Fitting a nanobody to the ICEBs1 excisionase

An asparagine, flanked by a methionine and a phenylalanine, sits in a loop just beyond a helix of our target, the ICEBs1 excisionase from Eubacteriales. All structures and binding outcomes here are computed, not measured.

Target: MRTAKETFYFVEDVMKMLGLSRSKAYSIIKQFNSEMEEQGYFTVPGRVNRRYFDSRMNFEPEPKPGRKRARTA

Starting nanobody: QVQLQESGGGLVQAGGSLRLSCAASGTVDIPLSAGWYRQAPGKQREWVAGITPKGYIRYADFVKGRFTISRDNAKNTVFLQMNSLKPEDTAVYYCNRRILGPTPVESPWGKGTQVTVSS

Structure prediction before any mutation:
């Protein structure tokens, strides 16, 4: 159903989008998760919330998936 | 420290084209993402397009294939090719770039470049 893949970018995604080594991509993920934790958000080691990553990349965040749609439909 | 200069705006008739440029100056060796934004009088600034250092691209829905964002990493420059312009595209266009370093600091907003589309 809703998978971690739809909520998070994994290290391979970050490597591809930024052109970084695996080690550097993990460093970016850790940095962004530290920033989120400072703002009071829960994080998961080794992956980064897609909305947060997109906000750091000058992308408009995607709408949250499915939750409201499932209930209002 | 990083300064942005937008250029390429002007007055154009509906259906016309313009190519905007965003040159960055200053010392940043880290790849930066970049985005274009626009603000019409009396409205809030809205997102237009974004591009990652490796060339992953997103557009706002209103673009509908009319604009193309691109970058030249060697020249530290980002472009917005705008085709099929409409009067509602009239706005000041700004670029913004994000720094990936440990501080969540983005470049300051520049003065922008005016795009005016007459009907």
């Amino acid at each position: 159903m809703r998978t971690a893949k739809e909520t998070f970018y994994f290290v391979e995604d970050v490597m591809k989008m930024l052109g970084l080594s695996r080690s550097k991509a993990y460093s970016i993920i850790k940095q962004f998760n530290s920033e989120m934790e400072e703002q009071g958000y829960f994080t998961v080691p080794g992956r980064v919330n897609r909305r947060y990553f997109d906000s750091r990349m000058n992308f408009e965040p995607e709408p949250k998936p499915g939750r409201k749609r499932a209930r209002t439909a | 420290q990083v300064q942005l200069q937008e250029s390429g705006g002007g007055l154009v008739q509906a259906g016309g084209s313009l190519r905007l440029s965003c040159a960055a100056s200053g010392t940043v060796d880290i790849p930066l993402s970049a985005g274009w934004y626009r603000q019409a009088p009396g409205k809030q600034r809205e997102w237009v397009a974004g591009i990652t250092p490796k060339g992953y691209i997103r557009y706002a829905d209103f673009v509908k294939g009319r604009f193309t964002i691109s970058r030249d990493n060697a020249k530290n420059t980002v472009f917005l090719q705008m085709n099929s312009l409409k009067p509602e595209d009239t706005a000041v266009y700004y670029c913004n770039r994000r720094i990936l370093g440990p501080t969540p600091v983005e470049s300051p907003w520049g003065k922008g470049t005016q795009v005016t589309v007459s009907s």

Numbering is sequential along each chain. Mutations are always in the binder, and each variant is built on and compared with the incumbent, the best design so far.

Would the N96Y variant be preferred over the starting design? Prediction: No, the starting design binds better. Neither has a reliable pose, so contacts cannot explain the cost of this larger CDR3 residue.

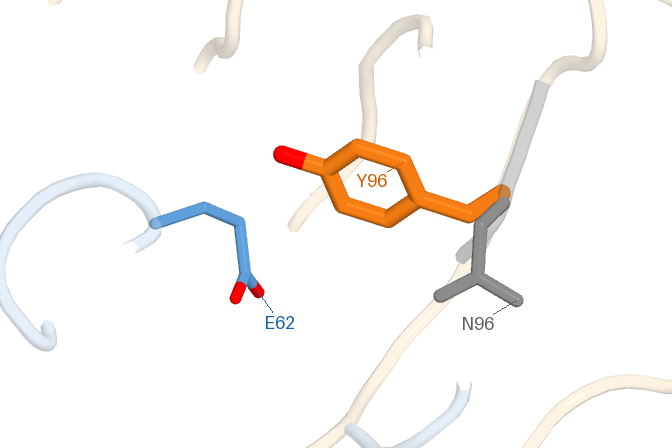
N96Y near target E62, with the old binder laid onto the new pose; the old side chain is gray, the new one orange and the target blue. In every panel, a dashed line is a polar contact in that particular model; some don't hold up in repeat predictions, and the text doesn't count them.

How would binding shift with P53T and R98K? Prediction: It would probably strengthen. A credible pose emerges, with CDR3's K98 lying against target R56 and M57 and hydrogen-bonding through its backbone to target N58. In CDR2, T53 only grazes target L18. Neither mutation can be credited alone, and both carry forward.

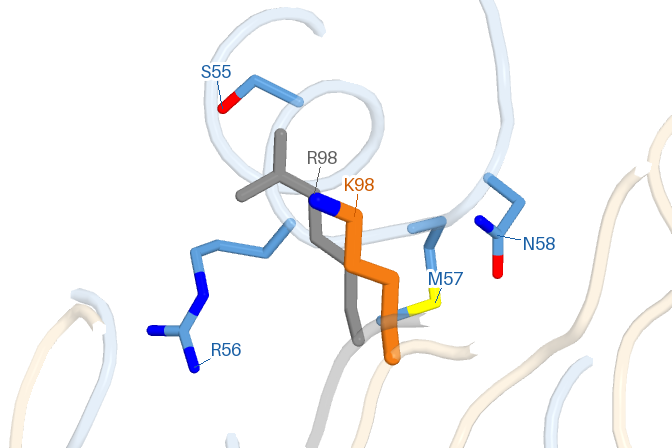
R98K with target S55, R56, M57 and N58.

Which binds more tightly, the I51V and R58H variant or the incumbent? Prediction: The incumbent, by far. In CDR2, binder I51 merely brushes target F59, whereas binder R58 packs on F59, hydrogen-bonds to target Y9 and forms a salt bridge with target D54. The variant has no dependable pose. Shorter, mostly neutral histidine is the likelier culprit, though the mutations are not separated.

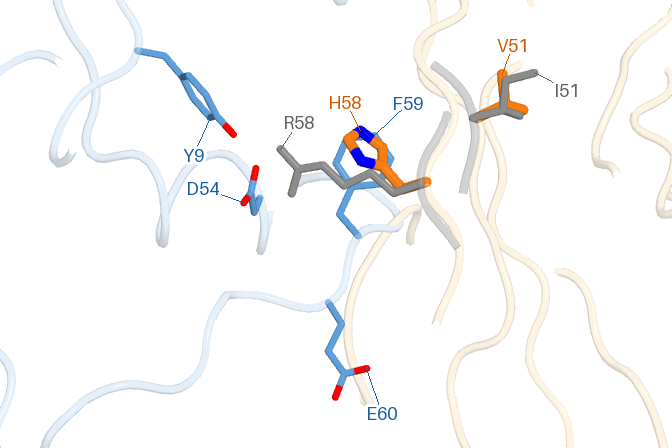
R58H and I51V, laid onto the earlier design's pose, with target Y9, D54, F59 and E60.

Would R97I and L100I make a stronger or weaker binder? Prediction: Neither; it is comparable. In CDR3, position 97 skims target N58 either way, while position 100 stays on target I28 and trades Q31 for F32, suggesting that either hydrophobic residue suits this helix. Binder S33's packing and K98's backbone bond with target N58 disappear. The incumbent stays.

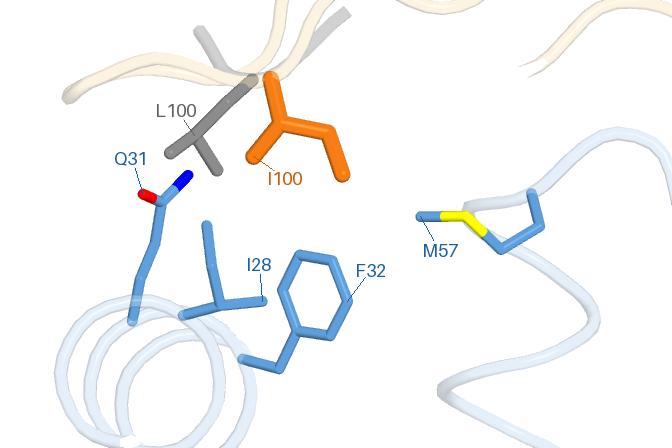
L100I with target I28, Q31, F32 and M57.

Is G50S favourable or unfavourable for binding? Prediction: Strongly unfavourable. CDR2's G50 lightly touches target N58 and F59, and with serine the pose becomes uncertain. There may be no room for a side chain so near the target's loop.

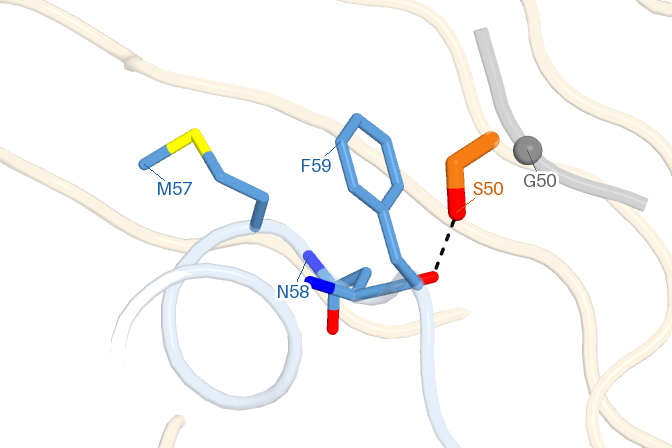
G50S with target M57, N58 and F59.

Is N96S the better binder? Prediction: No, it is worse. Binder N96 hydrogen-bonds to target N58 through both side chain and backbone, while the serine variant finds no reliable pose. Serine is polar too, but perhaps too short to replace the amide.

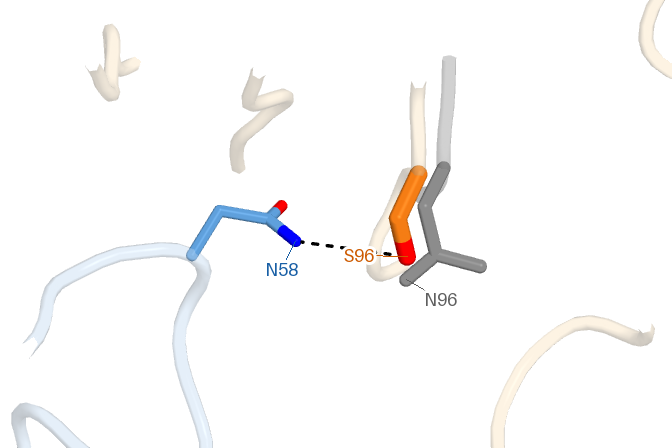
N96S with target N58.

Would I99Y be preferred over the incumbent? Prediction: Yes, it binds far better. In CDR3, isoleucine scarcely meets target R56, whereas tyrosine bonds to it through the binder's backbone. The ring has no steady contact of its own, so it may help by shaping the loop. I99Y carries forward.

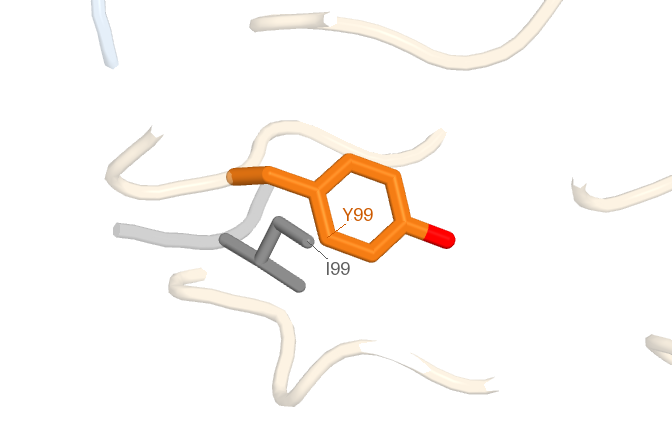
I99Y, with no target residue close enough to draw.

How would binding shift with R58I? Prediction: It would likely weaken sharply. Binder R58's links to target Y9, D54 and F59 give way to an uncertain pose. Isoleucine offers neither charge nor a side-chain hydrogen bond, so, as with histidine, the loss of arginine's long, positive reach probably matters.

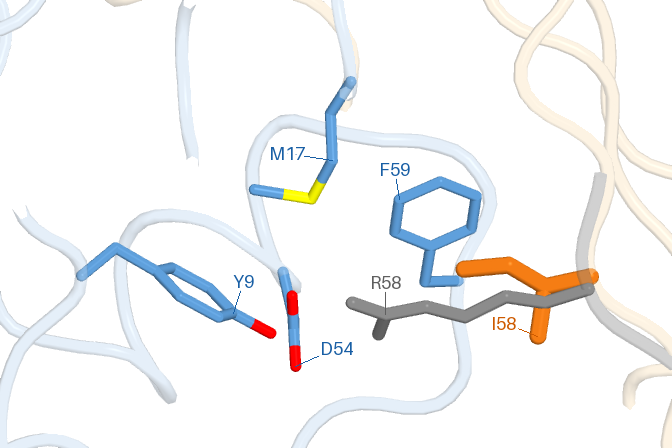
R58I, laid onto the earlier design's pose, with target Y9, M17, D54 and F59.

Which binds more tightly, the P31Y and Y99I variant or the incumbent? Prediction: The incumbent, by a wide margin. CDR1 position 31 has no lasting target contact either way. Position 99 loses its backbone bond to target R56 and binder L100 leaves target Q31, although binder L32 gains target L18. Undoing I99Y plausibly explains the drop, but P31Y may contribute.

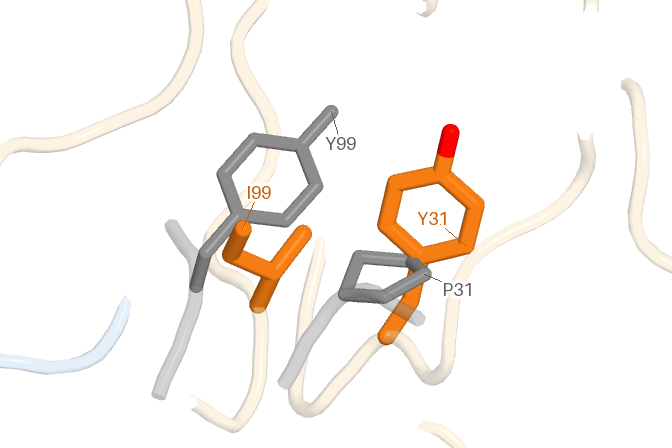
Y99I and P31Y, with no target residue close enough to draw.

Would Y56L make a stronger or weaker binder? Prediction: Much weaker. Both residues at this CDR2 position pack on target M17 and F59, and binder S33 even gains target M57, so the contacts do not explain the result. A flat aromatic ring may simply fit better.

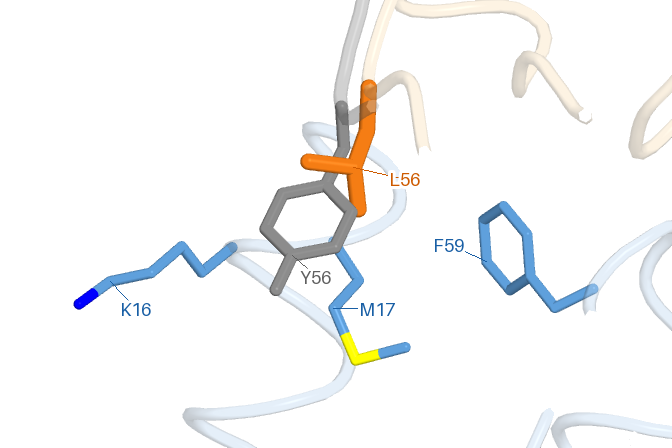
Y56L with target K16, M17 and F59.

Is L100A favourable or unfavourable? Prediction: Unfavourable. Binder L100 rests on target I28, Q31 and F32, with backbone bonds to target Q31 and R56; alanine only grazes R56. Binder K98 also stops packing on target N58, while S33 gains target M57. A methyl group seems too small to cover the patch that leucine and isoleucine reach.

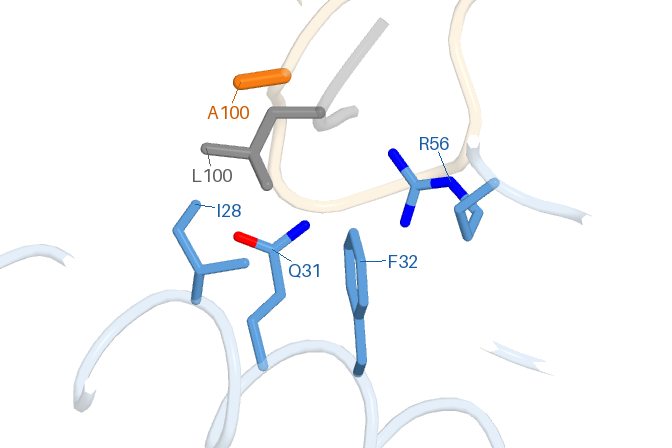
L100A with target I28, Q31, F32 and R56.

Is N96Y the better binder when made on the present incumbent? Prediction: No, it is far worse. Binder N96's hydrogen bonds to target N58 are replaced by an unreliable pose. The bulky ring probably cannot fit where the amide does.

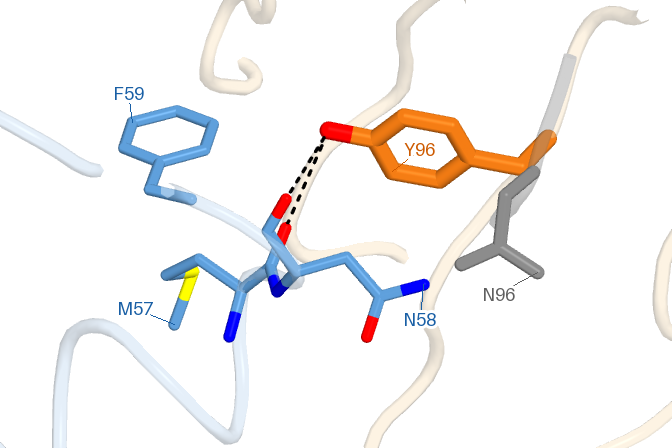
N96Y with target M57, N58 and F59.

Would Y56R be preferred over the incumbent? Prediction: No, the incumbent binds far better. Binder Y56 packs on target M17 and F59, while arginine leaves no trustworthy pose. Charge may suit that nonpolar surface poorly, but leucine's result suggests that the missing ring matters too.

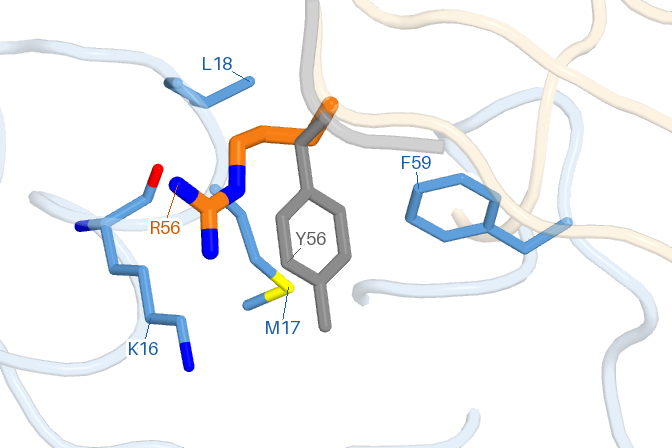
Y56R, laid onto the earlier design's pose, with target K16, M17, L18 and F59.

How would binding shift with N96F? Prediction: It would likely weaken greatly. Phenylalanine packs on target N58 without asparagine's hydrogen bonds, and the pose moves. Binder S33 loses its hold on N58 and bonds to target M57's backbone instead; binder Y37 gains packing on N58, and T53 a bond to target L18's backbone. These gains apparently cannot replace the polar network.

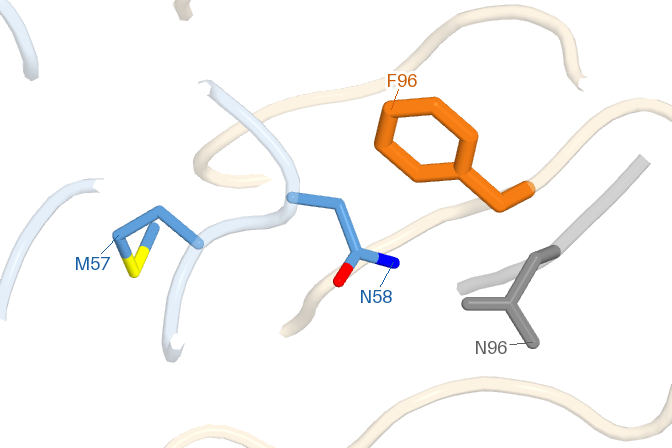
N96F with target M57 and N58.

Which binds more tightly, A34Q or the incumbent? Prediction: Neither; they look equivalent. This CDR1 position bonds to target N58 through its backbone, which glutamine preserves, probably explaining the tolerance. Binder N96 loses its backbone bond to N58 at no evident cost. Alanine stays.

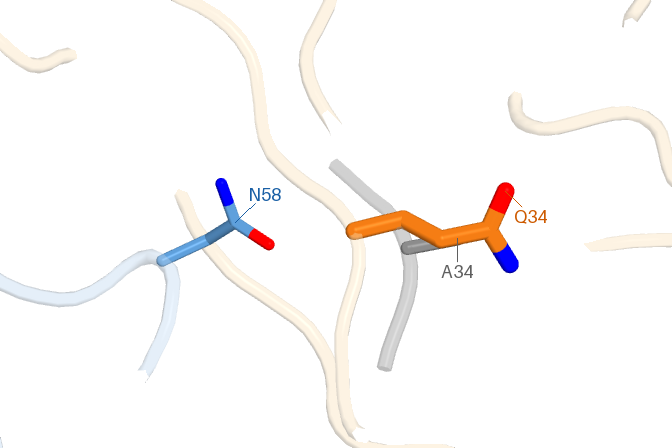
A34Q with target N58.

Would K54G make a stronger or weaker binder? Prediction: Much stronger. CDR2's lysine lies against target L18 and G19, whereas glycine makes a backbone-to-backbone hydrogen bond with target M17. Binder L32 gains target L18, and S33 and T52 gain target M57, while T52 leaves L18 and binder Y56 leaves target F59. Glycine's small size and flexibility probably let the loop settle against the end of the helix. K54G carries forward.

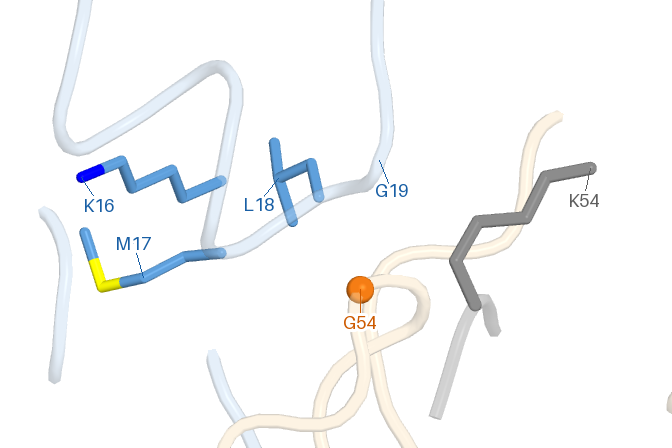
K54G with target K16, M17, L18 and G19.

The best design combines P53T, K54G, R98K and I99Y. It has a confident modelled interface and is predicted to bind far better than the start.

Final nanobody: QVQLQESGGGLVQAGGSLRLSCAASGTVDIPLSAGWYRQAPGKQREWVAGITTGGYIRYADFVKGRFTISRDNAKNTVFLQMNSLKPEDTAVYYCNRKYLGPTPVESPWGKGTQVTVSS

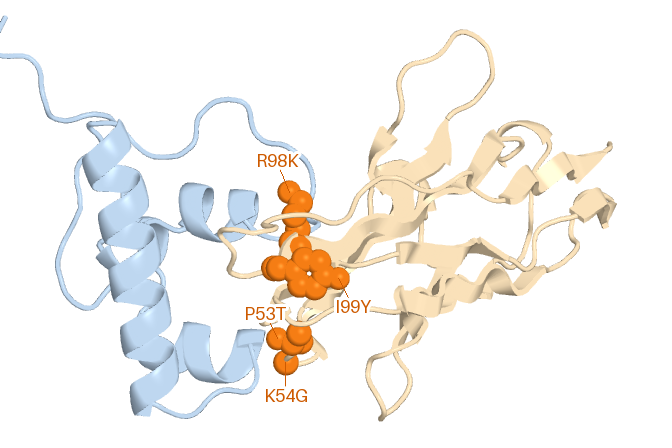
The final complex, with the target pale blue, the binder pale orange and side chains that differ from the start as orange spheres.

The predictions favour a binder that surrounds target N58 with hydrogen bonds, from the side chains of S33, N96 and framework Y37 and the backbones of A34 and K98. Framework W47 covers target N58 through P61, with glycine preferred at nearby binder position 50. CDR2 does best with arginine at 58 for target Y9 and D54, tyrosine at 56 against target K16 and M17, and glycine at 54, where it joins T52 and T53 in bonding to the backbone of target M17 and L18.

Hydrophobic binder residues complete the modelled interface: L32 on target L18, F32 and M57, and L100 on target I28, Q31 and F32. Tyrosine is favoured over isoleucine at binder 99, apparently indirectly. On the binder, the predictions advise against serine or aromatic rings at 96, serine at 50, alanine at 100, leucine or arginine at 56, and giving up the arginine at 58.